Student: The target is an ArnR1-like winged helix-turn-helix domain-containing protein from Vulcanisaeta, or possibly one domain of it: MYRKKPRTRVEIYADILLSLDKMGSCDKLSRLAMMVGVPYDRLIRYLNELKNLGLIRWEPYSGVYLTRKGLETLINAQSNRDNLVLILTEISQSVKTVT

The starting binder is an antibody Fv: VH: EVQLQESGPSLVKPSQTLSLTCSVTGDSVTSKRWSWIRKFPGNKLEYMGYISDGGRTYYHPSLKSRISITRDTSKNQYYLQLNSVTTEDTATYYCASGNLYVWGAGTTVTVSS VL: DIVLTQSPATLSVTPGDSVSLSCRASQSIYKLLHWYQQKSHESPRLLIKYAKVLMSGIPSRFSGSGSGTDFTLSINSVETEDFGMYFCQQNQEYPYTFGGGTKLEIK

Computed backbone of the complex, before any changes:
């Protein structure tokens, strides 16, 4: 049995966005960390990065959920993980992250 | 996969409390938000509210004086309580997951003397 | 509340016909419009999310389009299993609301 390669940062982003879509929003980040398969401290880092890319909103007391840009990214990927990874790669490489 | 099943009385008298149970299999009741929806005679659908993965609730404004949504993590169930029912609460009641991606089969409740 | 108006209320067709169902929102809901099918004595089934994203396991004869206030569900070459009720639903803001439905029936 071959060991699976570690996911790239962008693959983890895709998994987080897909999970948030299915959940609606997330109050319990430890559960999200477990569902995505990352340590809690790493999830917090990824969520901050996604927030800075404008793909999620993270509010105290309201939880974590997708922004319009996050939803648009997921819609353009047709909720397909491989397509989402491609689009997120482009977003992460862009010098200009537009509103 | 995720399956939802409603249970409870099919007949409730006016002024009583309607209590329904949603049993969740294939997922945890704490993994995402879980909703209640009802369909009136004539096919009009109304979103009633949710309980979040963290236990926060949202209720439709027209119902918020009468509705309660709770859960029991040990039984993997969540509940609808609707107080002071009238004949206008006669409907088929559904539980649903997440952003309404998966629905239960529904349970018909008649409010009648 | 955001009102969703579906038209027509009833659509009578012969299997093999192609049809379009309309859902109009009272204010912009961007692409936060979802389509459900409900057959007699069954639970609602999500066909299309976010106006155009076809759910896994849904036949490719179903498609969705629109943004803002005007949305369309299209069925290319209706099959006998497609007859039933179709609802649109928005989640742009609470309370979530549903359209009044379109009944697709055999002519």
């Amino acid at each position: 049995m071959y060991r699976k390669k570690p996911r790239t940062r962008v693959e983890i982003y895709a998994d987080i966005l897909l999970s948030l879509d299915k959940m609606g929003s997330c109050d319990k980040l430890s559960r999200l960390a477990m569902m995505v398969g990352v340590p809690y401290d790493r999830l917090i880092r990824y969520l901050n990065e996604l927030k800075n890319l404008g793909l999620i909103r993270w509010e105290p007391y309201s939880g974590v959920y997708l922004t319009r840009k996050g939803l648009e990214t997921l819609i353009n990927a047709q909720s397909n993980r491989d397509n989402l990874v491609l689009i997120l790669t482009e977003i992460s490489q862009s010098v200009k992250t537009v509103t | 996969e995720v399956q939802l099943q409603e249970s409870g009385p099919s007949l409730v008298k006016p002024s009583q409390t309607l209590s329904l149970t949603c049993s969740v299999t294939g997922d945890s009741v704490t993994s995402k938000r879980w909703s209640w929806i009802r369909k009136f005679p004539g096919n009009k659908l109304e979103y009633m509210g949710y309980i979040s993965d963290g236990g926060r609730t949202y209720y439709h404004p027209s119902l918020k004086s009468r509705i309660s949504i709770t859960r029991d993590t040990s039984k993997n169930q969540y509940y609808l309580q609707l107080n002071s029912v009238t004949t206008e609460d006669t409907a088929t009641y559904y539980c649903a997951s997440g952003n309404l991606y998966v629905w239960g089969a529904g349970t018909t409740v008649t409010v009648s003397s | 509340d955001i009102v969703l108006t579906q038209s027509p209320a009833t659509l009578s067709v012969t299997p093999g016909d192609s049809v379009s169902l309309s859902c109009r929102a009272s204010q912009s809901i961007y692409k936060l419009l979802h389509w459900y099918q409900q057959k007699s004595h069954e639970s609602p089934r999500l066909l299309i999310k976010y106006a155009k994203v076809l759910m896994s396991g849904i036949p490719s004869r179903f498609s969705g389009s629109g943004s803002g206030t005007d949305f369309t569900l299209s069925i290319n070459s209706v099959e006998t299993e497609d007859f039933g009720m179709y609802f649109c639903q928005q989640n742009q803001e609470y309370p979530y609301t549903f359209g009044g439905g379109t009944k697709l029936e055999i002519k």

Where do they meet?

Tutor: The structures are computed rather than measured, so every effect on binding is a prediction. Numbering runs sequentially along each chain. The heavy chain (HC) covers target Asp21 through Lys28, where a helix runs into a loop. The light chain (LC) also reaches target Asp21 and lies against a helix bearing Leu71, Leu74 and Ile75.

Student: The first round is HC Y101D/LC Y30F. What happens?

Tutor: HC Tyr101 hydrogen-bonds to target Asp21, and LC Tyr30 rests against target Arg68 and Glu72. The pair is predicted to be neutral, so the start remains the working design. HC Asp101 has no steady contact, while LC Phe30 keeps both neighbors, suggesting that the ring suffices there.

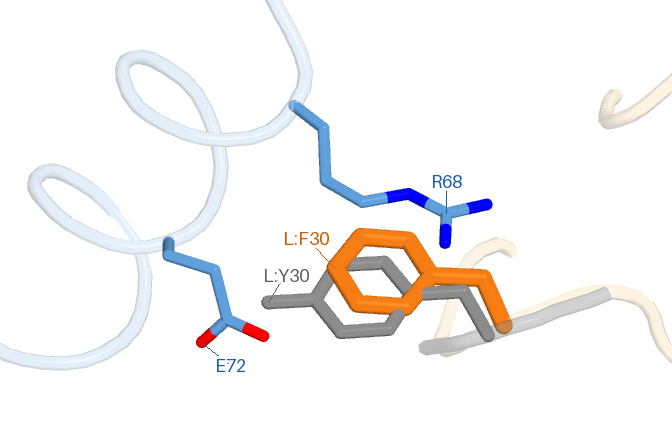
LC Y30F beside target Arg68 and Glu72, with the old side chain gray, the new orange and target residues blue. These views use one predicted model apiece and draw its polar contacts as dashes; the text goes by what most predictions agree on, which may be fewer bonds.

Student: What about HC S28Q?

Tutor: HC Ser28 only grazes target Arg31. Predicted affinity is essentially unchanged, and serine stays. Glutamine hydrogen-bonds to that arginine, but HC Arg56 loses its bond to the target Ser62 backbone, perhaps offsetting the gain.

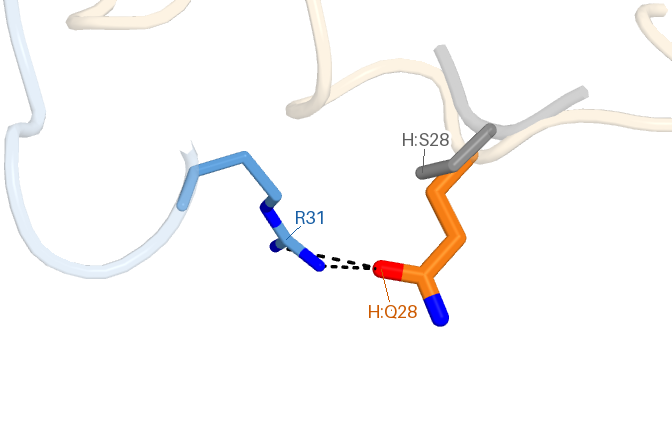
HC S28Q beside target Arg31.

Student: And HC S31I/LC K49R?

Tutor: HC Ser31 brushes target Met23, Arg31 and Met35. LC Lys49, in the framework, forms a salt bridge with target Asp21 and a hydrogen bond with Ser79. The pair is computed to be unfavorable and is dropped. No reliable pose emerges; either larger side chain might fit poorly.

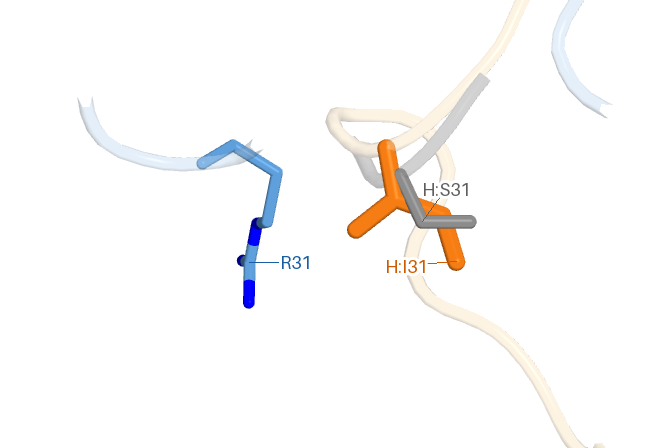
HC S31I near target Arg31.

Student: What does HC G98P/N99S do in CDR-H3?

Tutor: HC Gly98 lightly touches target Lys22 and Met23, and HC Asn99 hydrogen-bonds to the target Asp21 backbone. Predicted affinity decreases sharply, so neither is kept. The binder cannot be placed confidently. Proline may distort the loop, but this round cannot separate the substitutions.

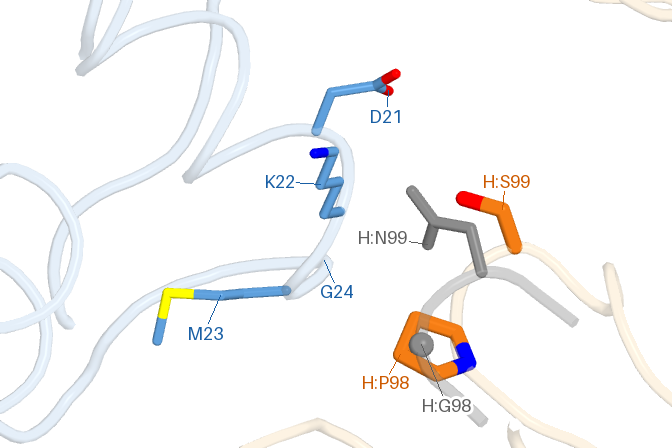
HC G98P/N99S with target Asp21, Lys22, Met23 and Gly24.

Student: How does HC K32M/R33K fare in CDR-H1?

Tutor: HC Lys32 lies against target Met23. HC Arg33 bonds backbone to backbone with that methionine and hydrogen-bonds to target Ser25. The modelled interface improves, and this becomes the working design. HC Met32 contacts both target Lys22 and Met23, although HC Lys33 only skims target Met23 through Ser25 and HC Arg56 loses its packing against target Asp27. An uncharged side chain plausibly sits better beside the target's lysine and methionine, but neither substitution is isolated.

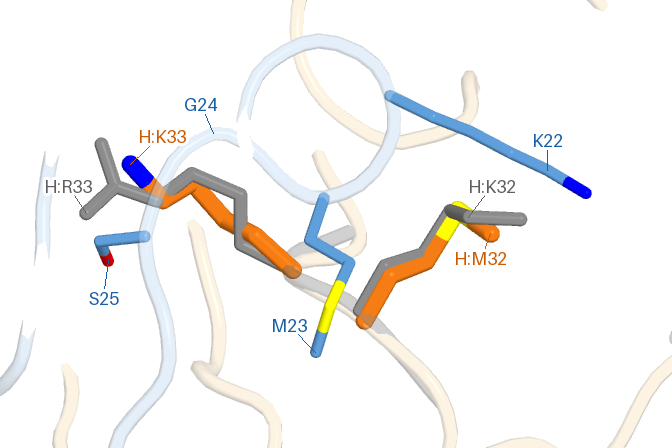
HC K32M/R33K with target Lys22, Met23, Gly24 and Ser25.

Student: What follows from HC K33S/LC K49V?

Tutor: HC Lys33 has those light contacts, while LC Lys49 still engages target Asp21 and Ser79. This variant is expected to be a much weaker binder and is discarded. It has no dependable pose. Valine cannot form the salt bridge, a plausible cause, though the serine may contribute.

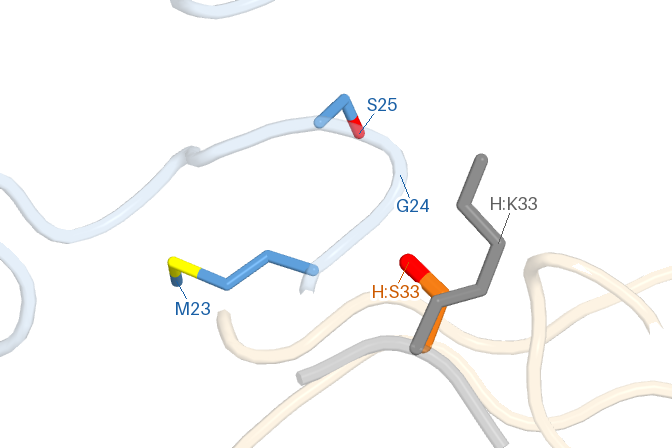
HC K33S near target Met23, Gly24 and Ser25.

Student: And HC R56N/LC V53W?

Tutor: HC Arg56 in CDR-H2 forms a salt bridge with target Asp27, and LC Val53 in CDR-L2 sits against target Ile75 and Gln78. The modelled interface deteriorates greatly, so both are rejected. HC Asn56 makes only a hydrogen bond to that aspartate. LC Trp53 spreads over target Leu74, Ile75, Gln78 and Ser79 and bonds to the Ile75 backbone. The lost charge pairing may outweigh these contacts, or the large ring may strain the fit.

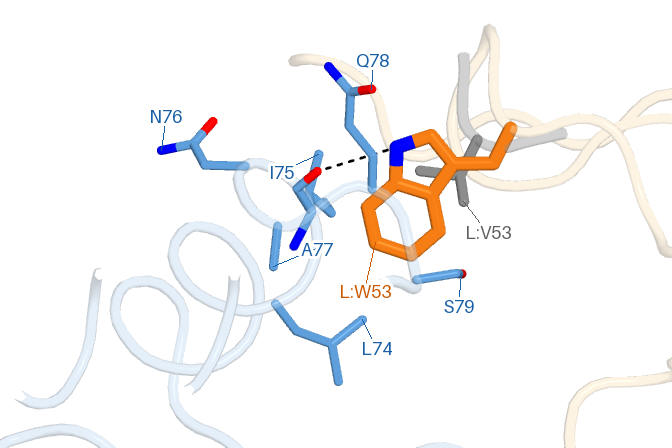
LC V53W beside target Leu74 through Ser79.

Student: What about HC G54S?

Tutor: HC Gly54, in CDR-H2, scarcely reaches target Asp27 and Lys28. The substitution is predicted to be neutral and is not adopted. Serine contacts both and hydrogen-bonds to the aspartate, possibly just replacing a bond to water.

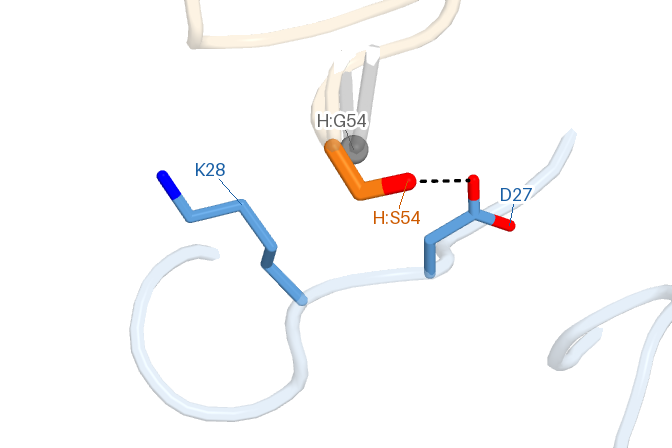
HC G54S with target Asp27 and Lys28.

Student: And HC G54Y/LC Y50T?

Tutor: That glycine makes little contact, whereas LC Tyr50 hydrogen-bonds to target Asp21 and presses against it, Leu71, Leu74 and Ile75. The pair is computed to be strongly unfavorable and is dropped. No trustworthy pose results. Threonine is probably too small to cover this patch, though the new HC tyrosine could also crowd its loop.

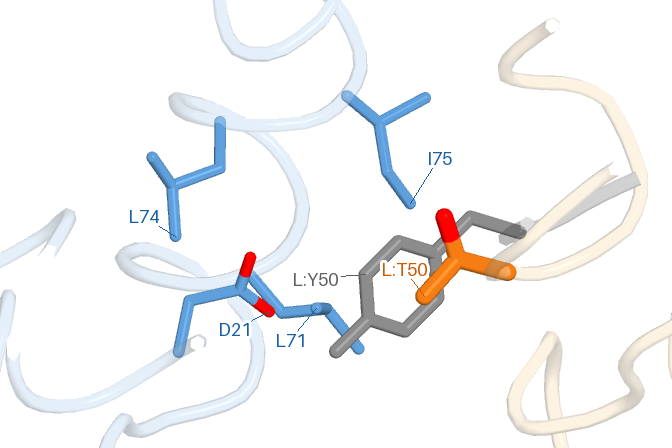
LC Y50T with target Asp21, Leu71, Leu74 and Ile75.

Student: What does HC S31R/M32L do?

Tutor: HC Ser31 grazes target Met23 and Arg31, and HC Met32 rests on target Lys22 and Met23. Predicted affinity holds about level, and the working design stands. HC Arg31 merely brushes target Met23, Arg31 and Met34. HC Leu32 keeps methionine's partners, suggesting that another nonpolar side chain can serve.

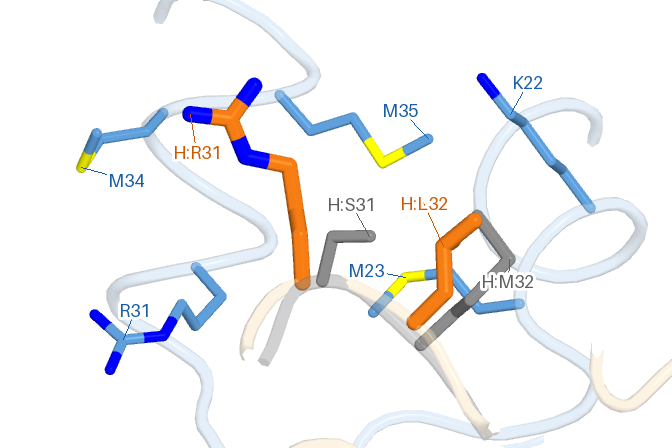
HC S31R/M32L with target Lys22, Met23, Arg31, Met34 and Met35.

Student: What about HC N99S alone?

Tutor: HC Asn99 bonds to the target Asp21 backbone. Replacing it is predicted to be deleterious, so it stays. Serine preserves the bond, but HC Tyr101 no longer packs against target Asp21. The shorter side chain may shift the loop, which could also account for part of the G98P/N99S result.

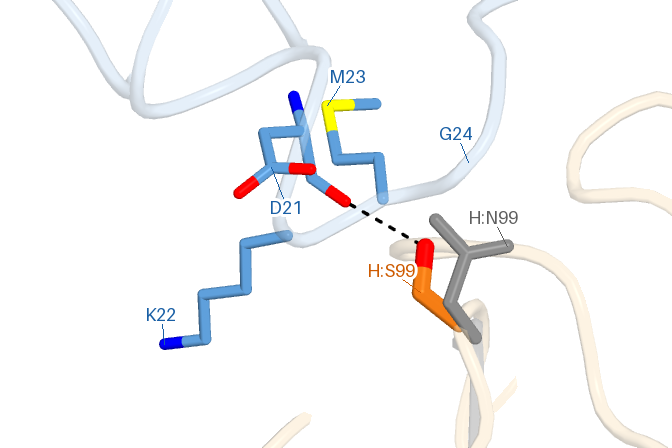
HC N99S with target Asp21, Lys22, Met23 and Gly24.

Student: How does HC T30W/LC Y50W turn out?

Tutor: HC Thr30 hydrogen-bonds to target Arg31, and LC Tyr50 spans target Asp21 and the hydrophobic patch. The pair is computed to be neutral and is not carried forward. HC Trp30 lies against the arginine instead. LC Trp50 retains the bond to target Asp21 and contact with Leu71 and Ile75, so an aromatic hydrogen-bond donor seems to suit this position.

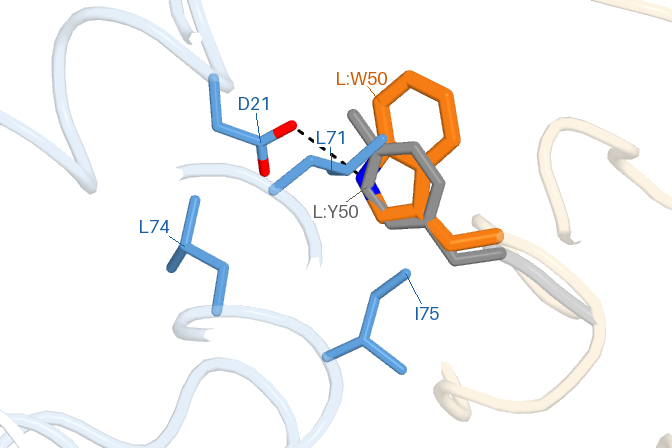
LC Y50W with target Asp21, Leu71, Leu74 and Ile75.

Student: And HC S28V/LC Y94Q?

Tutor: HC Ser28 skims target Arg31, while LC Tyr94 in CDR-L3 has no persistent target contact. Predicted affinity increases, and both enter the working design. Neither new residue makes more contact, but HC Lys33 now settles against target Gly24, and LC Leu32 against target Leu71. The effect may be indirect and cannot be assigned to either substitution.

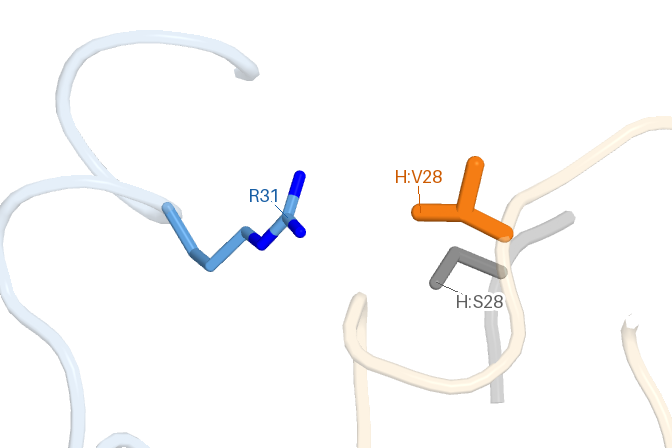
HC S28V near target Arg31.

Student: What happens with HC K33L?

Tutor: In the working design, HC Lys33 contacts target Gly24 and bonds backbone to backbone with Met23. The modelled interface is about as good as before, so lysine stays. Leucine keeps both interactions and adds contact with target Ser25, suggesting that the charge is dispensable.

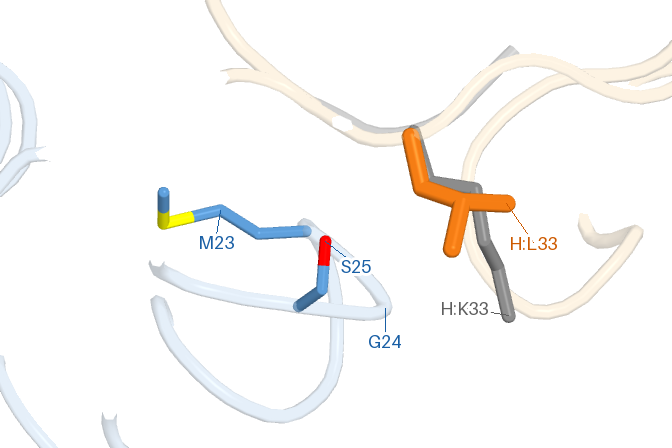
HC K33L with target Met23, Gly24 and Ser25.

Student: And LC L32R?

Tutor: LC Leu32, in CDR-L1, lies against target Leu71. The substitution is predicted to be beneficial and is kept. Arginine rests on the same leucine, presumably through its nonpolar stem, so the contacts do not explain the gain.

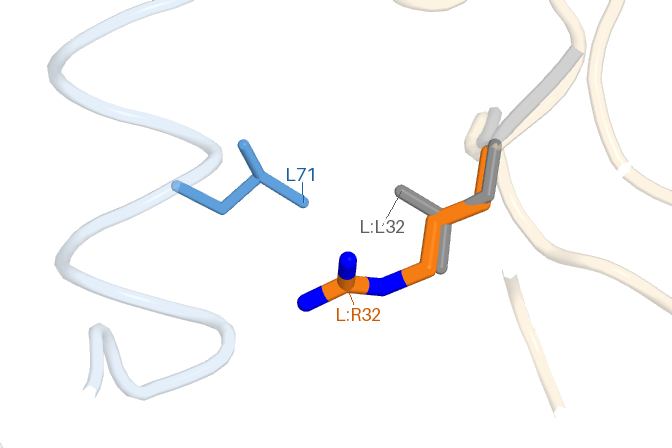
LC L32R beside target Leu71.

Student: Which design is best overall?

Tutor: The one carrying HC S28V/K32M/R33K and LC L32R/Y94Q, which has a confidently modelled interface and is expected to be a much stronger binder than the start: VH: EVQLQESGPSLVKPSQTLSLTCSVTGDVVTSMKWSWIRKFPGNKLEYMGYISDGGRTYYHPSLKSRISITRDTSKNQYYLQLNSVTTEDTATYYCASGNLYVWGAGTTVTVSS VL: DIVLTQSPATLSVTPGDSVSLSCRASQSIYKRLHWYQQKSHESPRLLIKYAKVLMSGIPSRFSGSGSGTDFTLSINSVETEDFGMYFCQQNQEQPYTFGGGTKLEIK

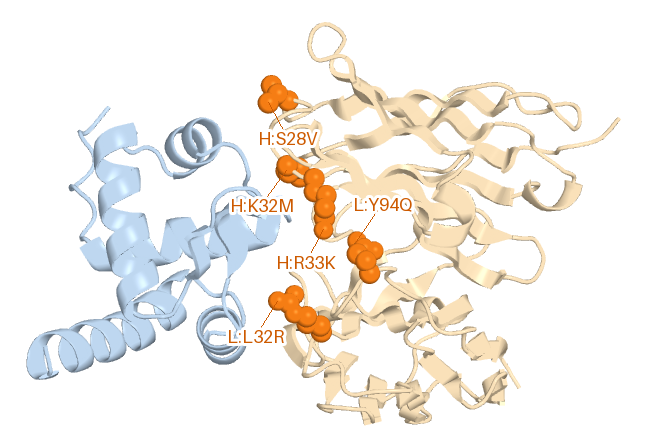
The final complex, with the target pale blue, the binder pale orange and side chains that differ from the start as orange spheres.

Student: What does this target want from a binder?

Tutor: The predictions favor polar partners around target Asp21: lysine at LC 49, asparagine at HC 99, and an aromatic donor at LC 50 that also covers target Leu71 and Ile75. HC Tyr101 bonds there too but appears replaceable. At the target loop, they favor keeping HC Ser52, Asp53 and Arg56 around target Asp27, with methionine or leucine at HC 32 and lysine or leucine at HC 33. They also prefer LC Arg32, and HC Val28 together with LC Gln94, for less evident reasons.

They disfavor serine at HC 99. Judging only from paired substitutions, they also caution against replacing LC Lys49 or HC Arg56, shrinking LC Tyr50, putting tryptophan at LC 53 or placing proline at HC 98. Extra contacts alone do not reliably raise predicted affinity.